# Shaping a nanobody against a DUF4258 domain-containing protein

A tyrosine on a strand of the target, a DUF4258 domain-containing protein, was the landmark of this site, with the starting nanobody's CDR3 loop gathered around it. All structures and outcomes here came from computational predictions assessed at the interface, and none was measured.

Target sequence: MIIKNIKLAVEMNQIIVSRHAKEEAEADNLRLEEILNSVSNGEIIENYDDDKPYPSCLIYGDNKKQEPIHSVWAYNEDTGYAVLITVYRPSPEKWINWRTRRKTT

Starting nanobody: EVQLVESGGGVVQPGGSLRLSCAASGFPFSRSALYWYRQAAGIERELIAYISYKGKTSYVDSVKGRFTISRDNSENTMYLQMNSLRAEDTGLYYCARPKPIIIEGDPFDPRFYHWGQGTLVTVSS

This is the structural model for those sequences.
């Protein structure tokens, strides 16, 4: 349900990029275009219902080079804007099939 | 190109009515929030009403009950019906919409708007 709203917001370019997300994207050499492409074909893999000011979710998807991207989003139902909270390239040391957290050793 | 063109301003006596229009083009109108701002001489522009893409409306206290914002998605036009006008309503009235992609901001931050050119409303006896 929330994923449909986020995907629609991405389709309509109703997007807010947080300062933290901008910094993380730069650190991982991720352009906004490829982040948005990964959301369009992506799926929610975790929900963060306790996040403030709005609940958020972790979306997994691939860029056009089929590289995995994780992005955390919230959605503002009043404005129709999706908020990119953070983004990164997931590590295979921390994630199984890019979807399931590995147990820490 | 995004265009927002206001019309319907004019001179009116206190207690009178005007209907402003904002004709829009260059963006998906039915999917955008829309705003009315006004600017009195020597004062910064102030938000007076907005309408969400789903049709939810909000007003500042000074215009509640007197002004009505509406939208016609088939005509790509937003309206402001102004009734019971007062001298303090005199000013330049702007329509605006939030920019599609906002970096380090929010859709109610005027730094991230597309603006119209404004239409003048004068309330005088």
């Amino acid at each position: 349900m929330i994923i449909k709203n986020i995907k629609l917001a991405v389709e309509m370019n109703q997007i807010i990029v947080s300062r933290h997300a901008k910094e993380e994207a730069e650190a991982d050499n991720l352009r906004l275009e490829e982040i948005l492409n990964s959301v369009s074909n992506g799926e929610i893999i975790e929900n963060y219902d306790d996040d403030k000011p709005y609940p958020s979710c972790l979306i997994y998807g691939d860029n056009k080079k089929q590289e995995p991207i994780h992005s955390v989003w919230a959605y503002n139902e009043d404005t129709g804007y999706a908020v990119l909270i953070t983004v990164y390239r997931p590590s295979p040391e921390k994630w199984i099939n890019w979807r399931t957290r590995r147990k820490t050793t | 190109e995004v265009q927002l063109v206001e019309s319907g301003g004019g001179v009116v006596q206190p207690g009178g009515s005007l209907r402003l229009s904002c004709a829009a083009s260059g963006f998906p109108f039915s999917r955008s929030a829309l705003y009315w701002y006004r600017q009195a001489a020597g004062i910064e522009r102030e938000l007076i009403a907005y309408i969400s893409y789903k049709g939810k409306t909000s007003y500042v206290d000074s215009v509640k009950g007197r002004f009505t914002i509406s939208r016609d998605n088939s005509e790509n036009t937003m309206y402001l019906q102004m009734n019971s006008l007062r001298a303090e309503d005199t000013g330049l009235y702007y329509c605006a919409r939030p920019k599609p992609i906002i970096i380090e901001g929010d859709p109610f931050d005027p730094r991230f708007y597309h603006w119209g050119q404004g239409t003048l409303v004068t309330v005088s006896s």

Numbering runs sequentially along each chain, without an antibody scheme. At the start, binder Pro100, Ile102 and Glu104 in CDR3 paired backbone to backbone with the target strand from Ile15 to Val17, beside target Tyr81. CDR2 met the target loop around Asp78, and CDR1 rested on a target helix at Met12.

## 1. Glu104 to Asp and Phe108 to His

Compared with the start, Glu104 to Asp with Phe108 to His was predicted to enhance affinity. In CDR3, the shorter Asp104 kept the backbone bond to target Val17 and the packing on Arg19, but lost the salt bridges to target Arg19 and Lys22. His108 only grazed target Thr79, where phenylalanine had packed. The binder also lost its Lys56 salt bridge to target Asp78 and its Pro98 contact with target Tyr81.

These losses did not explain the gain. Both substitutions were carried forward in the current lead.

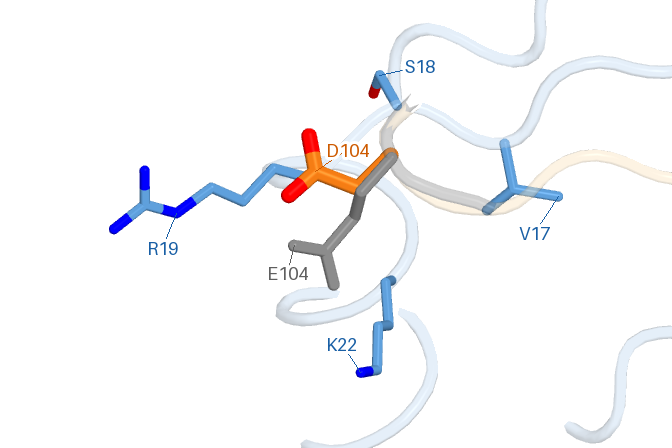
Glu104 to Asp near target Val17, Arg19 and Lys22, with the old side chain gray, the new one orange and target residues blue. These views use one predicted model apiece and draw its polar contacts as dashes; the discussion ignores those that don't recur across predictions.

## 2. Tyr50 to Gln and Tyr53 to Asp

In the model, the variant with Tyr50 to Gln and Tyr53 to Asp seemed to bind far less strongly than the current lead. In CDR2, Tyr53 had hydrogen-bonded to target Tyr75 and lain against Thr79 and Gly80, while Tyr50 had brushed target Asp78. The variant could not be placed reliably. Losing both rings and bringing a negative charge toward an acidic loop may each have contributed.

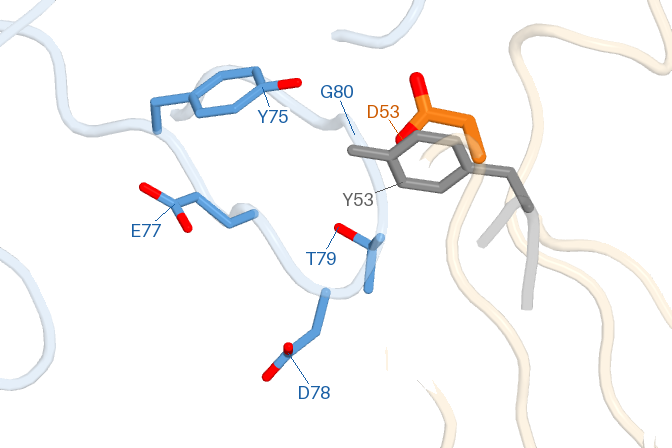
Tyr53 to Asp beside target Tyr75 and Glu77 through Gly80.

## 3. Tyr50 to Ile and Tyr53 to Gln

Following Tyr50 to Ile and Tyr53 to Gln, the target was expected to be bound worse than by the current lead. Ile50 made no lasting contact, and Gln53 merely skimmed the patch where tyrosine had bonded and packed. On target Tyr81, binder Pro98 gained contact while binder Ile102 lost it. A flexible amide probably covered the loop less well than a broad ring, although the two substitutions were not separated.

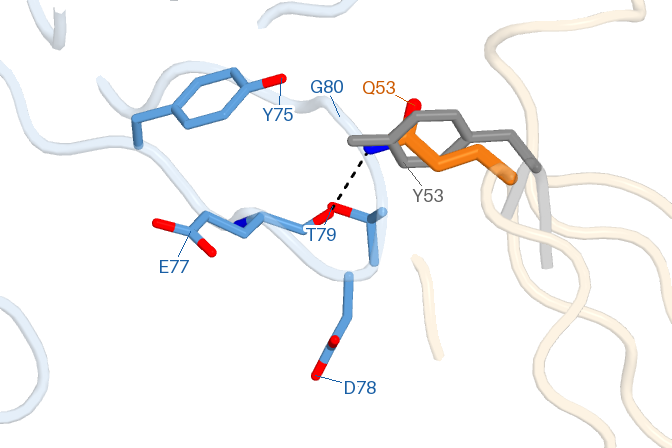
Tyr53 to Gln with target Tyr75, Glu77, Asp78, Thr79 and Gly80.

## 4. Pro100 to Met and Ile101 to Tyr

According to the model, Pro100 to Met with Ile101 to Tyr likely diminished binding greatly. Both original CDR3 residues had rested on target Asn13. Pro100 had also bonded to the backbone of target Ile15, and Ile101 had reached target Leu32. No dependable arrangement emerged for the variant. A large, polar-tipped ring may have fitted poorly in the isoleucine's place, but methionine could have shared the blame.

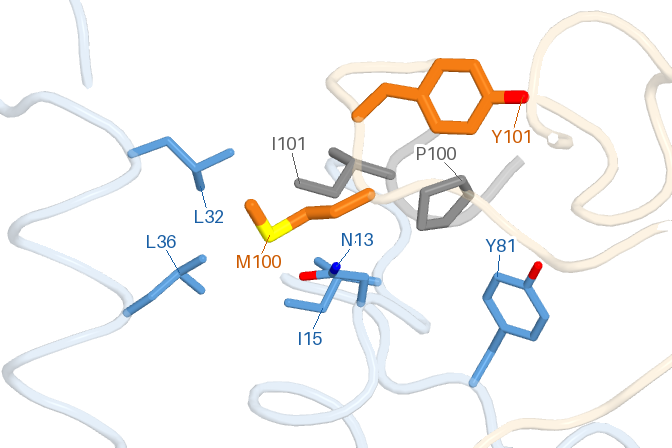
Pro100 to Met and Ile101 to Tyr among target Asn13, Ile15, Leu32, Leu36 and Tyr81.

## 5. Pro100 to Lys and Asp104 to Glu

In a word, the prediction for Pro100 to Lys with Asp104 to Glu was worse, and by a wide margin. Both positions had made backbone bonds to the target strand, and their new contacts were uncertain. Since Glu104 had been accommodated in the starting design, the charged lysine near target Asn13 was the likelier culprit, though it was not tested alone.

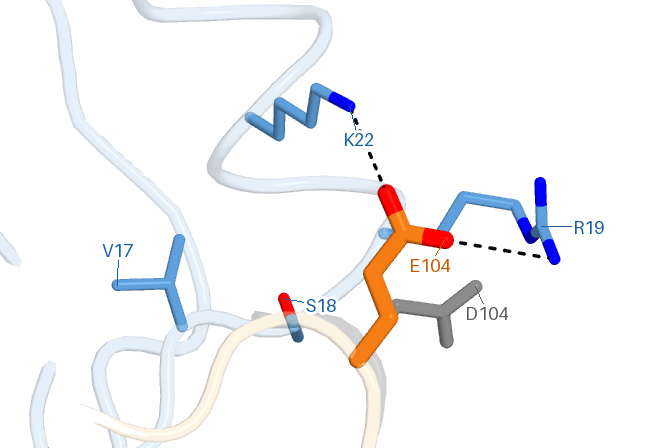
Asp104 to Glu alongside target Val17, Ser18, Arg19 and Lys22.

## 6. Ile101 to Phe

The bottom line on Ile101 to Phe was much poorer predicted binding. Isoleucine had nestled against target Asn13 and Leu32, whereas the phenylalanine variant gave no trustworthy complex. Hydrophobicity alone was evidently insufficient. Together with the earlier tyrosine variant, this suggested a space suited to a compact, branched side chain and too tight for a rigid ring.

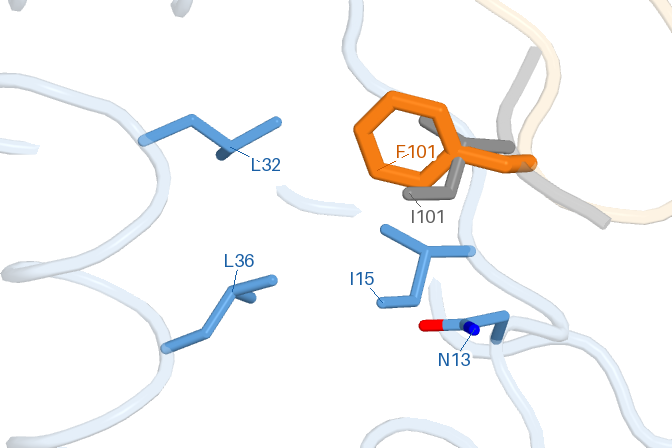
Ile101 to Phe near target Asn13, Ile15, Leu32 and Leu36.

## 7. Ile102 to Leu

Ile102 to Leu was predicted to reduce affinity sharply relative to the current lead. Ile102 had sat in the middle of the CDR3 pairing, bonding to the backbones of target Ile15 and Val17 and leaning on Tyr81. With leucine, the binding geometry was unresolved. The two residues are isomers, but isoleucine branches at the beta carbon, which favors an extended backbone and may have helped keep the strands aligned.

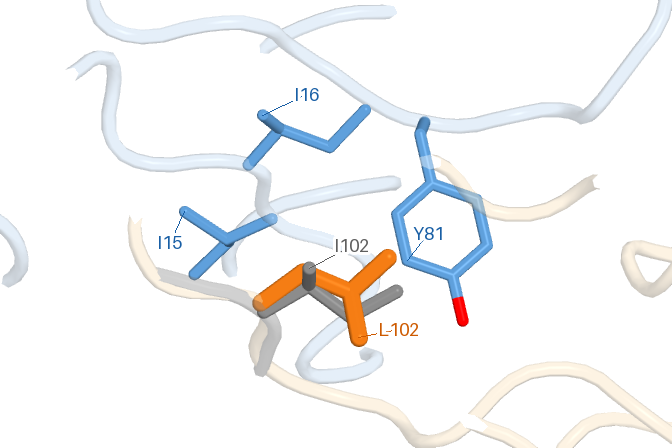
Ile102 to Leu with target Ile15, Ile16 and Tyr81.

## 8. Ser32 to Thr and Ser52 to Thr

The variant with Ser32 to Thr and Ser52 to Thr appeared, by computation, to bind less strongly than the current lead. Ser32 in CDR1 had lightly touched target Gln14, as Ser52 in CDR2 had target Asp78. Neither threonine could be located with confidence. The added methyl groups might have crowded the loops, but such faint original contacts offered little explanation.

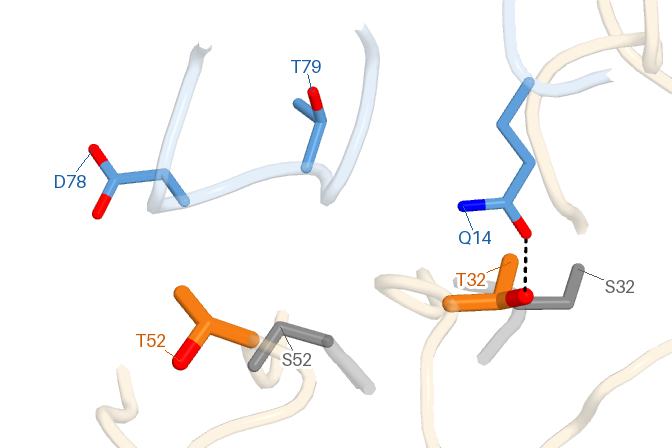
Ser32 to Thr and Ser52 to Thr near target Gln14, Asp78 and Thr79.

## 9. Tyr53 to Lys and Ile103 to Lys

After Tyr53 to Lys and Ile103 to Lys, the target was expected to be held far more weakly than by the current lead. The substitutions removed the CDR2 ring lying on target Thr79 and Gly80, its hydrogen bond to target Tyr75, and the CDR3 side chain covering target Val17. No clear binding mode remained. Flexible, charged lysines were plausibly poor replacements for these packing surfaces, and either could have driven the loss.

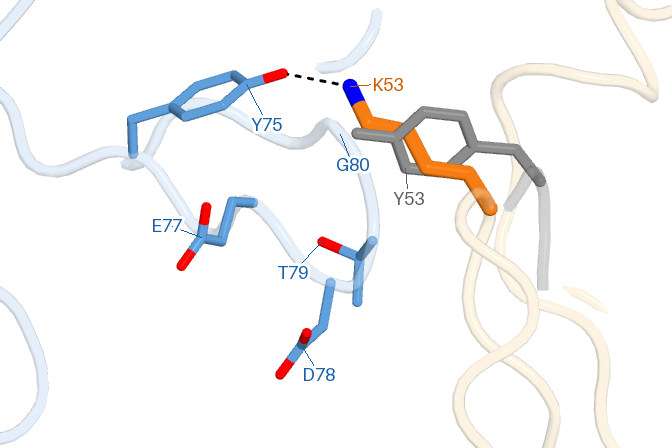
Tyr53 to Lys beside target Tyr75 and Glu77 through Gly80.

## 10. Ser52 to Arg

The model indicated that Ser52 to Arg likely weakened binding severely. This CDR2 serine had just reached target Asp78, so arginine could in principle have supplied a salt bridge, yet the variant found no convincing placement. As with threonine here, lack of room was a reasonable inference. Opposite charges help only when the side chain fits.

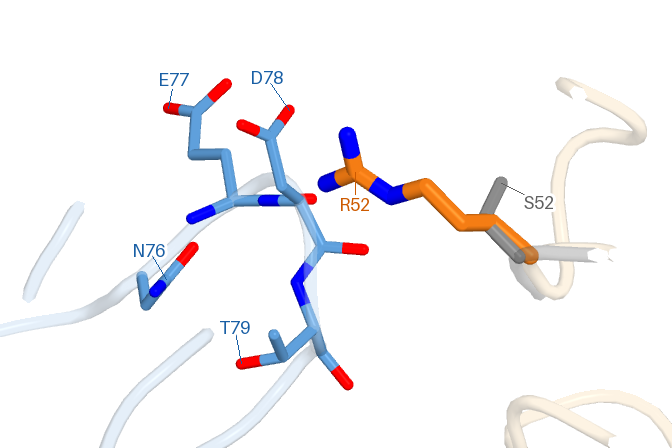
Ser52 to Arg, laid onto the earlier design's pose, near target Asn76 through Thr79.

## 11. Arg31 to Tyr and Asp104 to Phe

Summed up briefly, the forecast for Arg31 to Tyr with Asp104 to Phe was far worse. In the current lead, Arg31 of CDR1 lay against target Leu8 and made a backbone hydrogen bond to Gln14, while Asp104 of CDR3 engaged target Val17 and Arg19. The new contacts could not be determined. Replacing an acid beside basic target residues may have been costly, but the CDR1 substitution could have mattered as much.

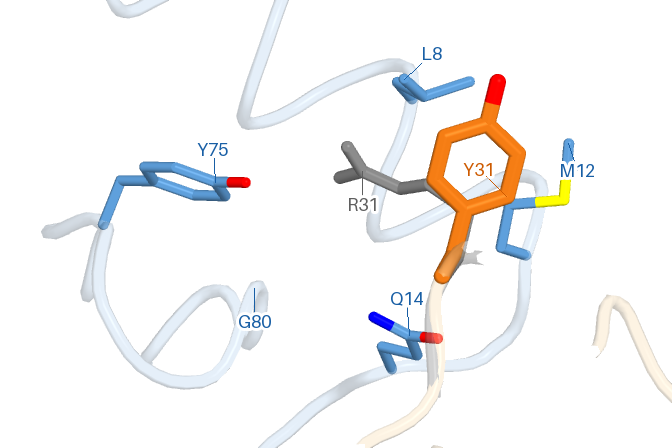
Arg31 to Tyr, superimposed on the earlier design's pose, with target Leu8, Met12, Gln14, Tyr75 and Gly80.

## 12. Ile102 to Trp

The computed verdict on Ile102 to Trp was much poorer binding. Where isoleucine had paired with the target strand and touched target Tyr81, tryptophan left the complex ill defined. Its bulk may have obstructed the pairing. Since leucine had also fared badly, however, a need for isoleucine's particular shape better accounted for both results.

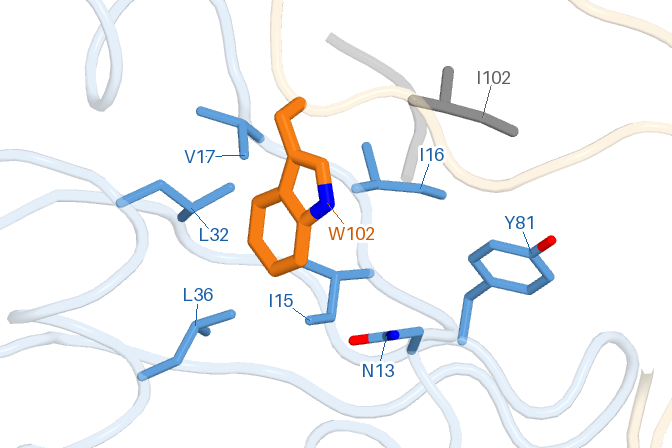
Ile102 to Trp, laid onto the earlier design's pose, among target residues including Ile15, Ile16, Val17 and Tyr81.

## 13. Pro100 to Tyr and Gly105 to Tyr

Compared with the current lead, Pro100 to Tyr with Gly105 to Tyr was predicted to raise affinity. In CDR3, Tyr100 stayed against target Asn13 but lacked proline's backbone bond to target Ile15. Tyr105 covered target Ile16, which glycine had scarcely reached.

Elsewhere, binder Ala33 gained packing on target Thr79, and target Asp78 gained contact with binder Ser52 and a salt bridge with binder Lys56. Binder Ile102 lost its packing on target Tyr81, as did binder Pro107 on target Ile16 and Thr79. A ring over the target's hydrophobic Ile16 was a plausible benefit, but neither substitution could be credited alone. Both entered the current lead.

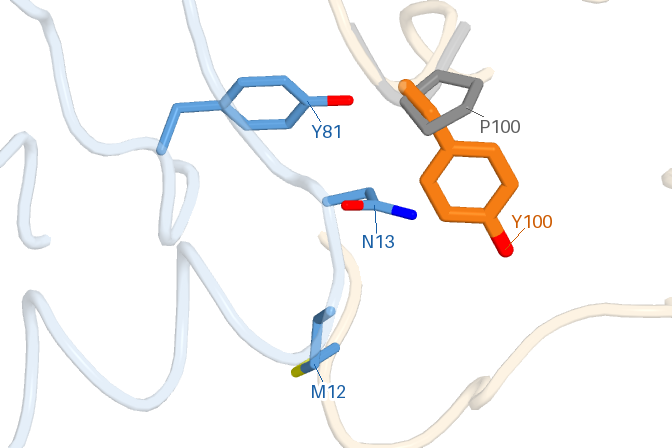
Pro100 to Tyr near target Met12, Asn13 and Tyr81.

## 14. Pro28 to Ala and Ser32 to Gly

As modelled, the variant with Pro28 to Ala and Ser32 to Gly seemed to bind less strongly than the current lead. In CDR1, Ala28 kept only a trace of proline's packing on target Met12. Gly32, like serine, grazed target Gln14, and it also brushed target Thr79. Binder Arg97 lost a hydrogen bond to target Gln14. The smaller residues may have given up surface while loosening the loop.

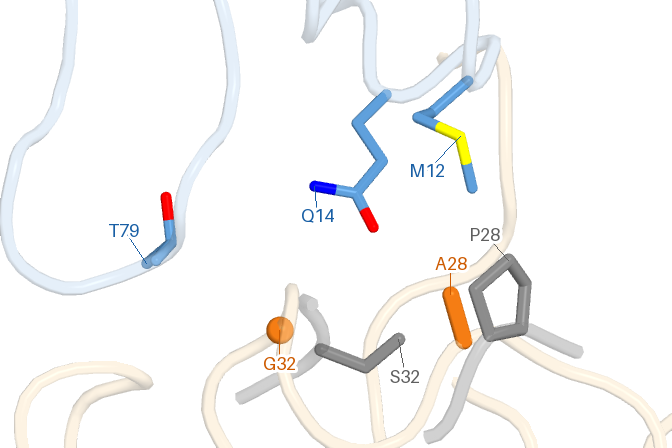
Pro28 to Ala and Ser32 to Gly with target Met12, Gln14 and Thr79.

## 15. Lys99 to Gly

Following Lys99 to Gly, the target was expected to be bound far worse than by the current lead. The backbone hydrogen bond from this CDR3 position to target Tyr81 survived, so the direct contact did not explain the drop.

Farther away, binder Arg31, Arg97 and Ile101 lost contacts with target Leu8, Gln14 and Leu32, respectively. Binder Tyr53 gained packing and a backbone bond with target Asp78, and binder Lys54 formed a salt bridge with target Glu77. Glycine may have made CDR3 too flexible, at a cost these gains could not offset.

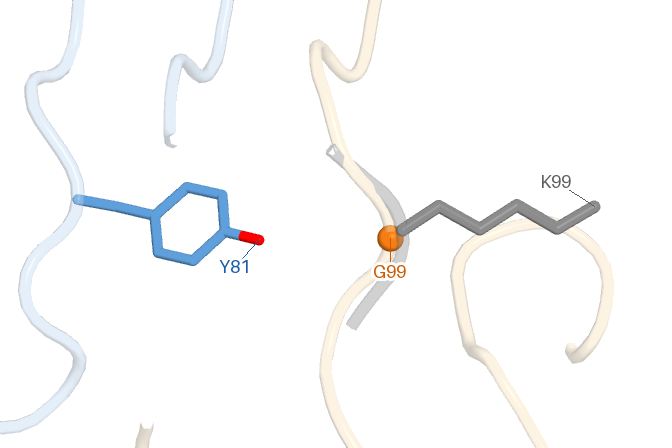
Lys99 to Gly beside target Tyr81.

## 16. Tyr100 to Phe

By the model's account, Tyr100 to Phe likely enhanced binding. The CDR3 ring still lay against target Asn13. Binder Tyr53 gained packing and a backbone bond with target Asp78, while binder Arg97 lost its bond to target Gln14. Those shifts had also accompanied Lys99 to Gly, so they could not alone explain the gain. Removing the hydroxyl perhaps avoided the cost of partly burying an unpaired polar group. This variant became the current lead.

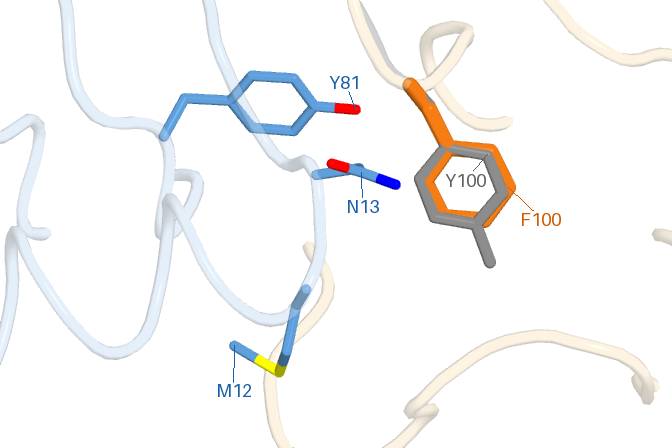
Tyr100 to Phe near target Met12, Asn13 and Tyr81.

## What this target wants from a binder

Variant 16 was the best overall, with a confidently modelled interface and predicted binding far better than the start. Its net substitutions were Pro100 to Phe, Glu104 to Asp, Gly105 to Tyr and Phe108 to His.

Final nanobody: EVQLVESGGGVVQPGGSLRLSCAASGFPFSRSALYWYRQAAGIERELIAYISYKGKTSYVDSVKGRFTISRDNSENTMYLQMNSLRAEDTGLYYCARPKFIIIDYDPHDPRFYHWGQGTLVTVSS

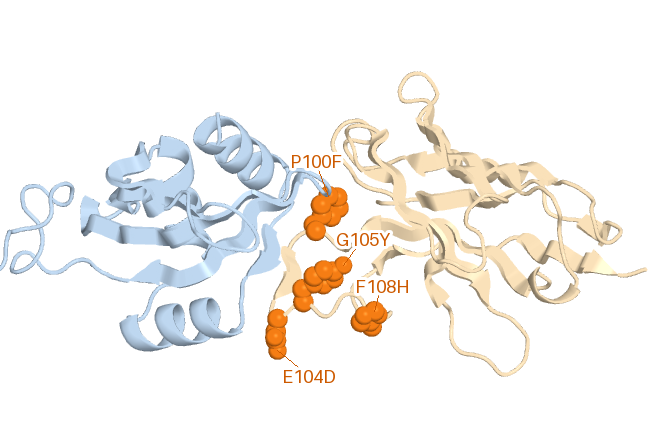
The whole final complex, with the target pale blue, the binder pale orange and side chains that differ from the start as orange spheres.

The predictions favored a CDR3 paired backbone to backbone with the target from Asn13 to Val17, with branched isoleucines at binder positions 101 to 103. Around that core, the best design set Phe100 on target Asn13, Tyr105 on target Ile16 and a short acid, Asp104, in a salt bridge with target Arg19. Binder residues 97 to 99 hydrogen-bonded to target Tyr81.

In CDR2, the predictions favored keeping the tyrosines at 50 and 53 against the target's acidic loop, with a small serine at 52 and Lys56 meeting target Asp78. In CDR1, they favored keeping Pro28, Arg31 and Ser32 by target Met12 and Gln14. The evidence for many of these positions came from paired substitutions or from contacts alone. The clearest choices to avoid, each predicted to be very costly by itself, were phenylalanine at binder position 101, leucine or tryptophan at 102, arginine at 52 and glycine at 99.